Side-chain changes in a nanobody against a Francisella tularensis Hsp70 family protein

A tyrosine on a helical face of this Francisella tularensis Hsp70 family protein lies among small, nonpolar and charged residues, forming the site addressed by a 118-residue nanobody. All structures and binding effects described here are predicted by computation, not measured.

Target sequence: NLIHSSRKSIQELGDKVTSAEKEKIEEACKELEAATKGDDKQEIEAKTKALEEAFAPIAQKAYAEQAQAAGAQGGAKAEEPKKEEDG

Starting nanobody: QVQLQESGGGLVQAGGSLRLSCAASGTIFNVLNRGWYRQAPGKEREFVATIYSSGIIKYADSVKGRFTISRDNAKNTVYLQMNSLKPEDTAVYYCAVLVLGAKLRAYWGQGTQVTVSS

The predicted pose of the binder on its target:
Amino acid sequence: NLIHSSRKSIQELGDKVTSAEKEKIEEACKELEAATKGDDKQEIEAKTKALEEAFAPIAQKAYAEQAQAAGAQGGAKAEEPKKEEDG
Amino acid sequence: QVQLQESGGGLVQAGGSLRLSCAASGTIFNVLNRGWYRQAPGKEREFVATIYSSGIIKYADSVKGRFTISRDNAKNTVYLQMNSLKPEDTAVYYCAVLVLGAKLRAYWGQGTQVTVSS
């Protein structure tokens, strides 16, 4: 499920991720997929963590982009779009 | 679908401590990480701390050694222990969850104010 969700997420992100980031996530997905065919729980856990680490820069970008959108569209209100005083 | 509720903010003197909580209501599937961001007036929202589903923890350099993120999965709650608080820690603190799936989606709480007086 994590492998499937990860691959779907990078497909949907398209231009929002660099080729290098996509390659790191794909490599981590392949390694986790291979590990899940074996019986070594410690290896599976290590490859899961590697996949999450590969997502870290993309996660940071997603939060930053959606923090600005959340301020405009819902969730917490940001003060960016409205200026009360016209100078 | 997902609602996040922060609590534990308030006014504290420099050097003091606060513990923030973030409870999630509703069902959350495919969570990549949960964490805390903060936003001071006139500034962009900035990363504070995150915990990944596997247990990986990351902190912003400005809070490392002073703040500790933790979780209680039975209560669907994430915590931020803030020690040695400084005036520059003053901000609205937001709980956040990042979900994997057809879209990489962030969910945010309403924020809780933390004010550190000198």
């Amino acid at each position: 499920n994590l492998i499937h969700s990860s691959r779907k997420s990078i497909q949907e992100l398209g231009d929002k991720v660099t080729s290098a980031e996509k390659e790191k996530i794909e490599e981590a997905c392949k390694e986790l997929e291979a590990a899940t065919k074996g019986d070594d729980k410690q290896e599976i856990e290590a490859k899961t963590k590697a996949l999450e680490e590969a997502f870290a820069p993309i996660a940071q970008k997603a939060y930053a982009e959606q923090a600005q959108a959340a301020g405009a569209q819902g969730g917490a209100k940001a003060e960016e779009p409205k200026k009360e005083e016209d100078g | 679908q997902v609602q996040l509720q922060e609590s534990g903010g308030g006014l504290v003197q420099a050097g003091g401590s606060l513990r923030l909580s973030c409870a999630a209501s509703g069902t959350i599937f495919n969570v990549l990480n949960r964490g805390w961001y903060r936003q001071a007036p006139g500034k962009e929202r900035e990363f504070v701390a995150t915990i990944y589903s596997s247990g990986i923890i990351k902190y912003a350099d400005s809070v490392k050694g002073r703040f500790t993120i933790s979780r209680d999965n039975a209560k669907n709650t994430v915590y931020l222990q803030m020690n040695s608080l400084k005036p520059e820690d003053t901000a609205v603190y937001y709980c956040a969850v990042l979900v994997l799936g057809a879209k990489l989606r962030a969910y945010w709480g309403q924020g809780t104010q933390v004010t550190v007086s000198s």

Numbering runs sequentially along each chain and follows no antibody scheme. At the start, target Y63 is surrounded by the nanobody's CDR1, CDR3 and framework. CDR2 meets target K49, E52 and E53, while CDR3 reaches across to target S5, S9 and L13. Each candidate is compared with the parent sequence, meaning the best design up to that point.

Changing L to H at CDR3 position 104 is predicted to compromise affinity severely. The leucine rests against target L13, I58 and A62, and its backbone hydrogen-bonds to target Q66. With histidine, no reliable binding mode emerges, probably because a polar ring suits this nonpolar patch poorly. The change is dropped.

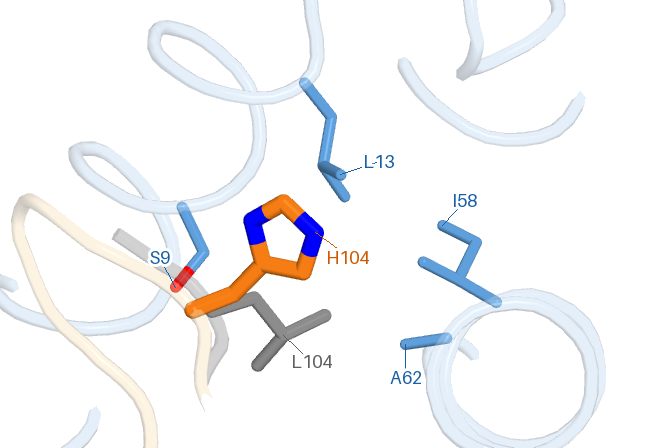
L to H at position 104 near target S9, L13, I58 and A62, with the old side chain gray, the new one orange and target residues blue. Throughout, dashed lines are the polar contacts of just the one model drawn; the description keeps to bonds found in a majority of the models.

With A to F at position 96 and L to M at position 98, both in CDR3, interaction is predicted to be strongly disfavoured. Both original residues touch target Y63, and binder L98 adds a backbone hydrogen bond to it and packing against target A59. The candidate cannot be placed with confidence and is discarded. Crowding around the tyrosine is plausible, although neither change is isolated.

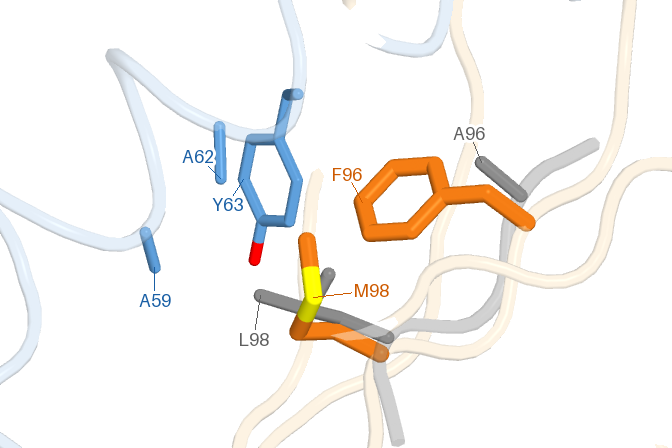
A to F at position 96 and L to M at position 98, with target A59, A62 and Y63.

For Y to K at CDR2 position 52 with V to M at CDR3 position 97, the modelled interface binds far worse. The binder's tyrosine lies against target E52, while the valine only grazes target Y63. Lysine might seem a natural partner for glutamate, but this pair of changes leaves the complex ill-defined, and either could be responsible. Neither is kept.

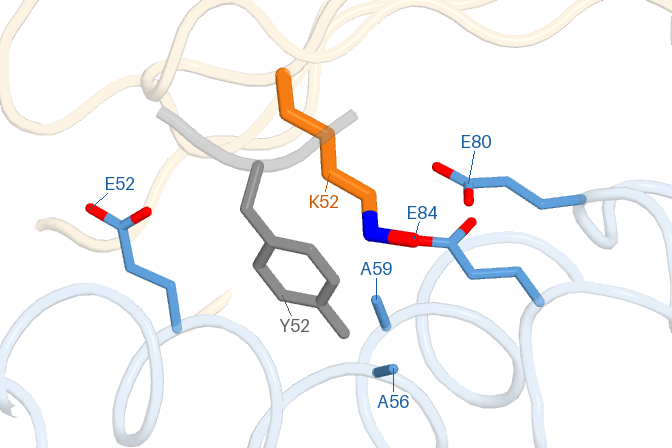
Y to K at position 52, with target E52, A56 and A59.

The binder bearing L to V at CDR1 position 32 and L to T at CDR3 position 98 is expected to engage the target far less tightly than the parent sequence does. Binder L32 contacts target E52 and F55, and binder L98 covers target A59 and Y63. The shorter, β-branched replacements may fail to fill these spaces, but no dependable structure is available to check, and both are dropped.

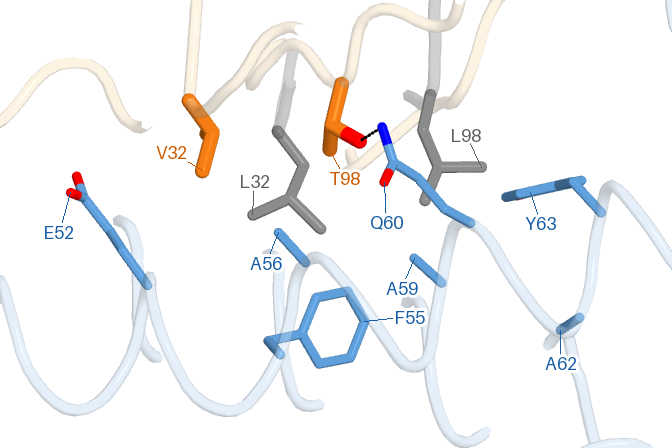
L to V at position 32 and L to T at position 98, with target E52, F55, A59 and Y63.

Changing A to M at position 96 alone sharply compromises predicted affinity. The alanine's methyl group sits against target Y63, whereas the methionine candidate finds no convincing fit. Together with the earlier phenylalanine, this suggests little room for a larger side chain. Alanine stays.

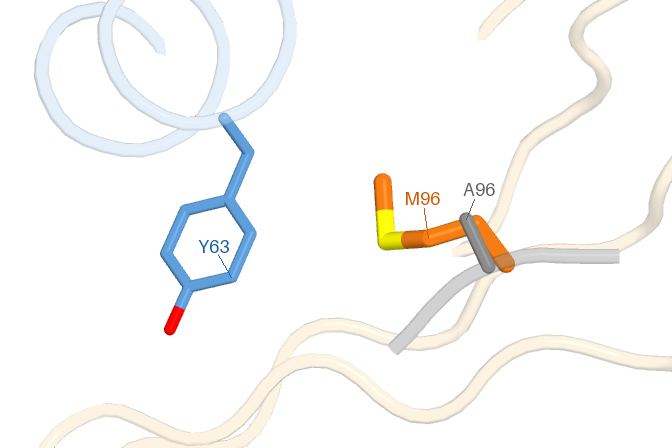
A to M at position 96, beside target Y63.

Under R to A at CDR3 position 105, the computed interaction is heavily disfavoured. The arginine merely brushes target Q66, yet without it the binder's placement becomes uncertain. The contacts do not explain this, though a role in shaping the loop is possible. Arginine is retained.

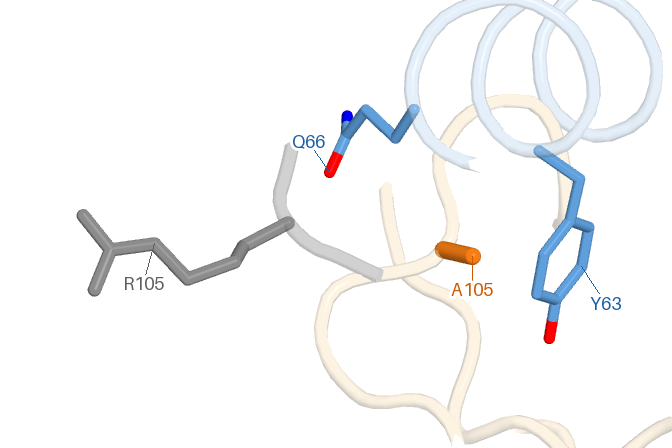
R to A at position 105, overlaid on the parent's pose, with target Y63 and Q66.

For N to W at CDR1 position 33, the interface is predicted to bind much worse. The asparagine both touches target Y63 and hydrogen-bonds to it. Tryptophan yields no trustworthy arrangement, perhaps because its large ring cannot reproduce that compact polar contact. The change is dropped.

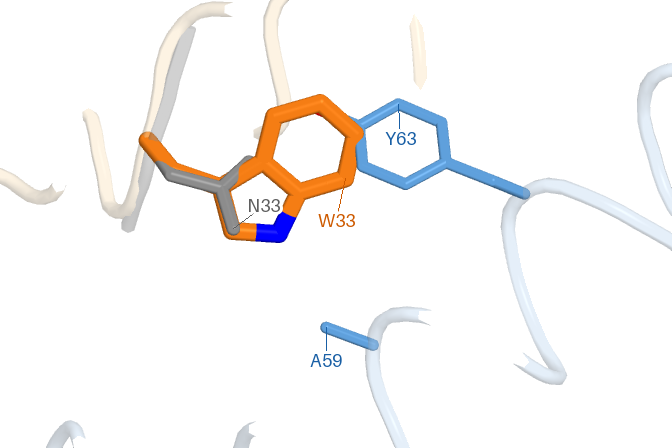
N to W at position 33, overlaid on the parent's pose, with target A59 and Y63.

The binder bearing Y in place of L at CDR3 position 100 is modelled to engage the target less tightly than the parent sequence does. Leucine contacts target S5 and F55. Tyrosine keeps S5 but trades F55 for target L2, and binder G101 loses its backbone-to-backbone hydrogen bond with target S9. New packing of binder Y52, K103 and L104 on target A56, E12 and S9, respectively, apparently fails to compensate, so leucine stays.

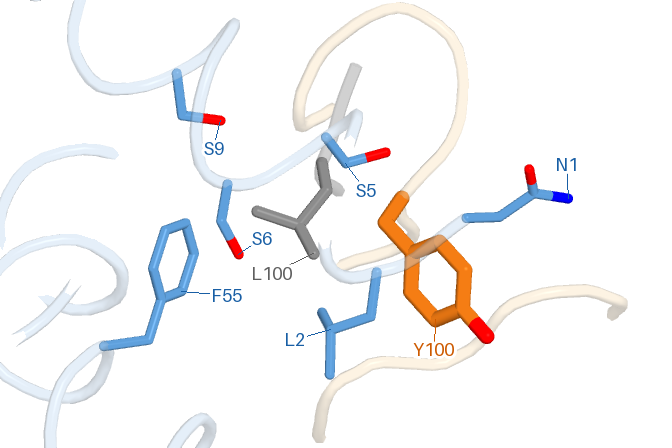
L to Y at position 100, with target L2, S5, S9 and F55.

Changing T to H at position 50 and S to N at position 53, both in CDR2, boosts predicted affinity. Threonine has no lasting target contact, whereas histidine reaches target Y63. Position 53 only skims target E52 before and after. Binder Y52 also gains target A56, while binder L32 loses target E52. An added ring against the tyrosine is an appealing explanation, but the changes are not tested separately. Both enter the parent sequence.

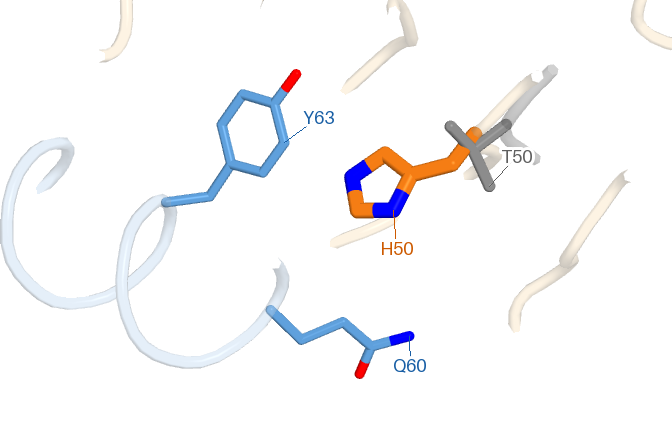
T to H at position 50, with target Q60 and Y63.

Under K to Y at CDR2 position 58, interaction is predicted to be favoured. The lysine's salt bridge with target E53 gives way to tyrosine packing against target A56, and binder L104 gains contact with target F55. Covering nonpolar surface may be worth more here than an ion pair that competes with water. The tyrosine is carried forward.

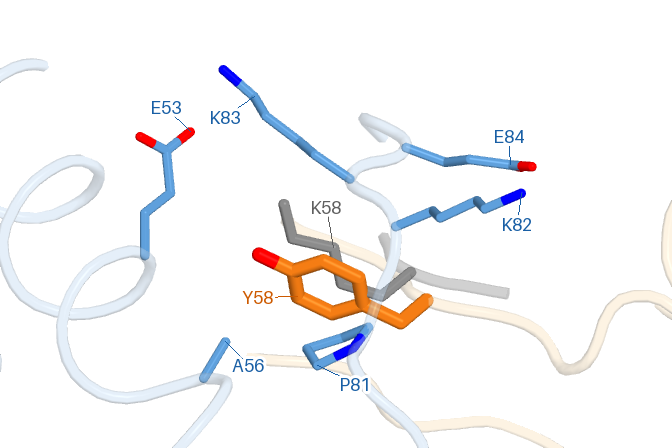
K to Y at position 58, with target E53 and A56.

For A to E at CDR3 position 102, the modelled interface binds about the same. Alanine makes glancing contact with target K8, S9 and E12. Glutamate leans on K8 without forming a salt bridge, which suggests a peripheral position with little to gain from the charge. The parent sequence is unchanged.

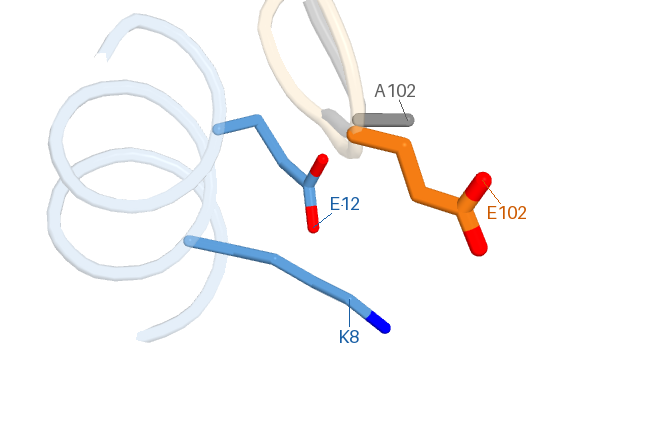
A to E at position 102, with target K8 and E12.

The binder bearing N to L at position 33 is expected to engage the target far less tightly than the parent sequence does. Leucine, similar in size to asparagine, still touches target Y63 but cannot hydrogen-bond to it. The decline comes despite new contacts from binder K103 to target E12 and L13, implying that the polar bond matters. Asparagine stays.

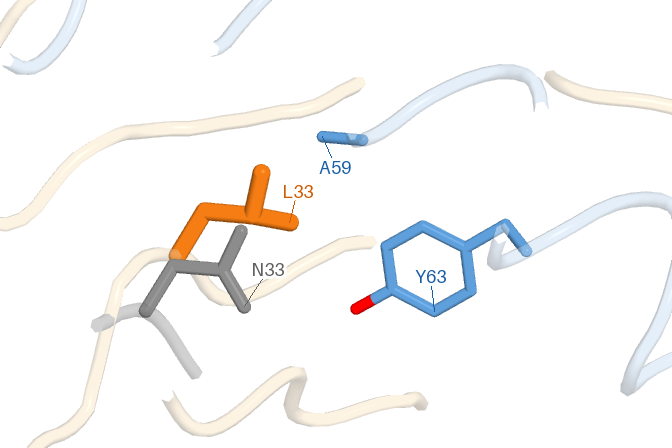
N to L at position 33, with target A59 and Y63.

Changing N to Y at position 33 greatly compromises computed affinity. Although tyrosine offers a hydroxyl, it lies much farther from the backbone than the amide that bonds to target Y63, and the complex no longer settles into a credible geometry. All the replacements tried here point to a need for a small polar group, and asparagine is again retained.

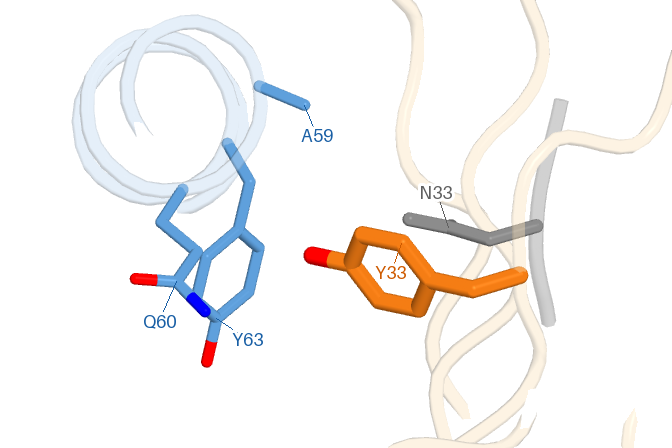
N to Y at position 33, with target A59, Q60 and Y63.

Under L to I at position 32, the predicted interaction is disfavoured. Both isomers contact target F55, but with isoleucine, binder N30 loses its hydrogen bond to target S5, binder L100 leaves F55, and binder G101 loses a backbone hydrogen bond to target S9. Branching nearer the backbone may disturb the neighbouring loops, as it may have with valine. Leucine is kept.

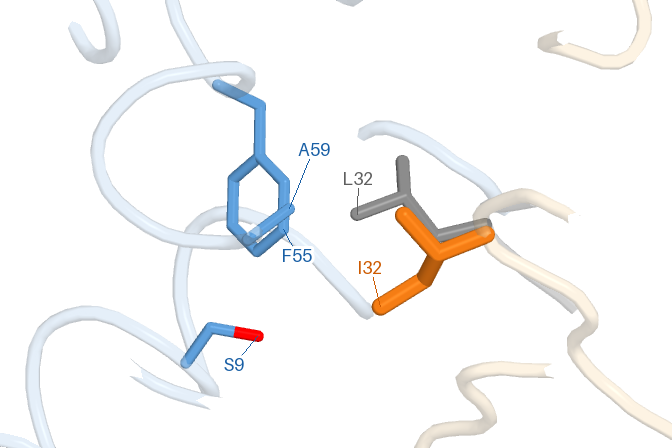
L to I at position 32, with target S9, F55 and A59.

For K to G at CDR3 position 103, the interface is computed to bind better. Lysine holds no consistent contact in the parent sequence, whereas glycine makes a backbone hydrogen bond to target S9. Its conformational freedom probably lets the loop turn toward the helix. Glycine joins the parent sequence.

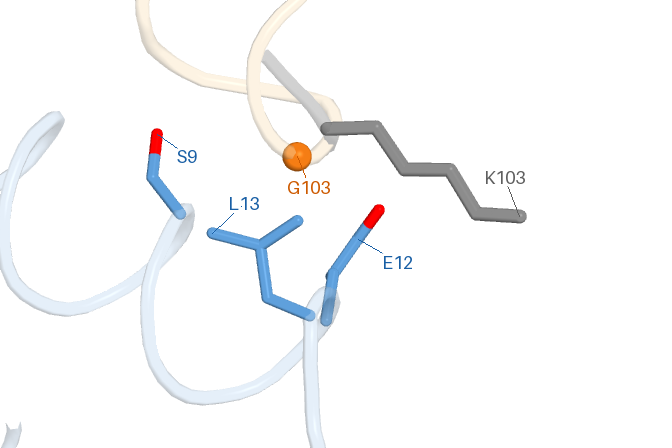
K to G at position 103, with target S9, E12 and L13.

The binder bearing I to H at CDR2 position 56 and A to K at CDR3 position 102 is predicted to engage the target much less tightly than the parent sequence does. Histidine keeps the isoleucine's contacts with target K49 and E53 and adds target E52. Position 102 stays marginal, grazing target E12 and now also S9. These contacts do not account for the decline or assign it to either change, and both are dropped.

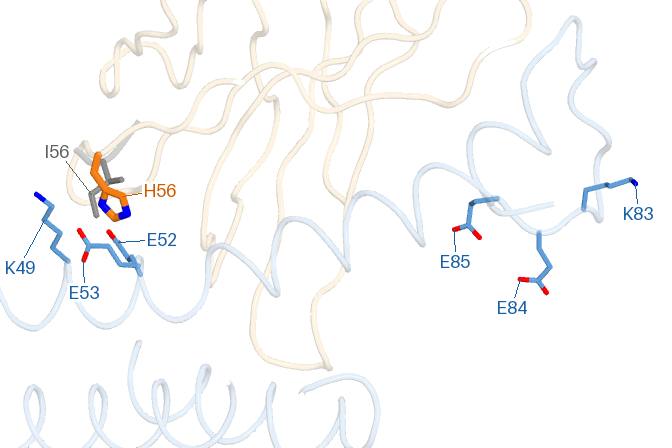
I to H at position 56, with target K49, E52 and E53.

The best design overall carries T to H at position 50, S to N at position 53, K to Y at position 58 and K to G at position 103. It has a confidently modelled interface and is predicted to bind far better than the starting nanobody.

Final nanobody: QVQLQESGGGLVQAGGSLRLSCAASGTIFNVLNRGWYRQAPGKEREFVAHIYNSGIIYYADSVKGRFTISRDNAKNTVYLQMNSLKPEDTAVYYCAVLVLGAGLRAYWGQGTQVTVSS

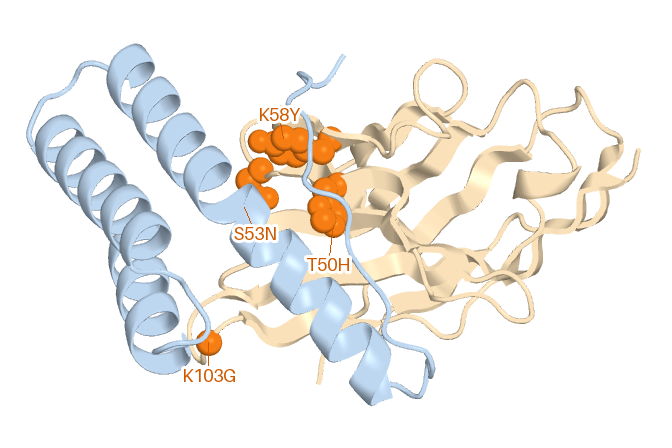
The final complex, with the target pale blue, the binder pale orange and side chains that differ from the start as orange spheres.

The predictions favour enclosing target Y63 with a hydrogen-bonding asparagine at binder position 33, a small alanine at 96, leucine at 98 and histidine at 50 (tested only alongside asparagine at 53), supported by framework Y37 and W108. They favour leucines at binder positions 32, 100 and 104 around target F55, tyrosine at 58 over target A56, and glycine at 103 for backbone bonding to target S9. Binder R105 appears worth keeping, as do Y52 and I56, although these two were changed only in combination with other positions. The predictions weigh against bulk at binder positions 33, 96 and 100, loss of the hydrogen bond at 33, β-branching at 32 and a polar ring at 104. Charges placed opposite the target's charged residues bring no predicted gain in these candidates.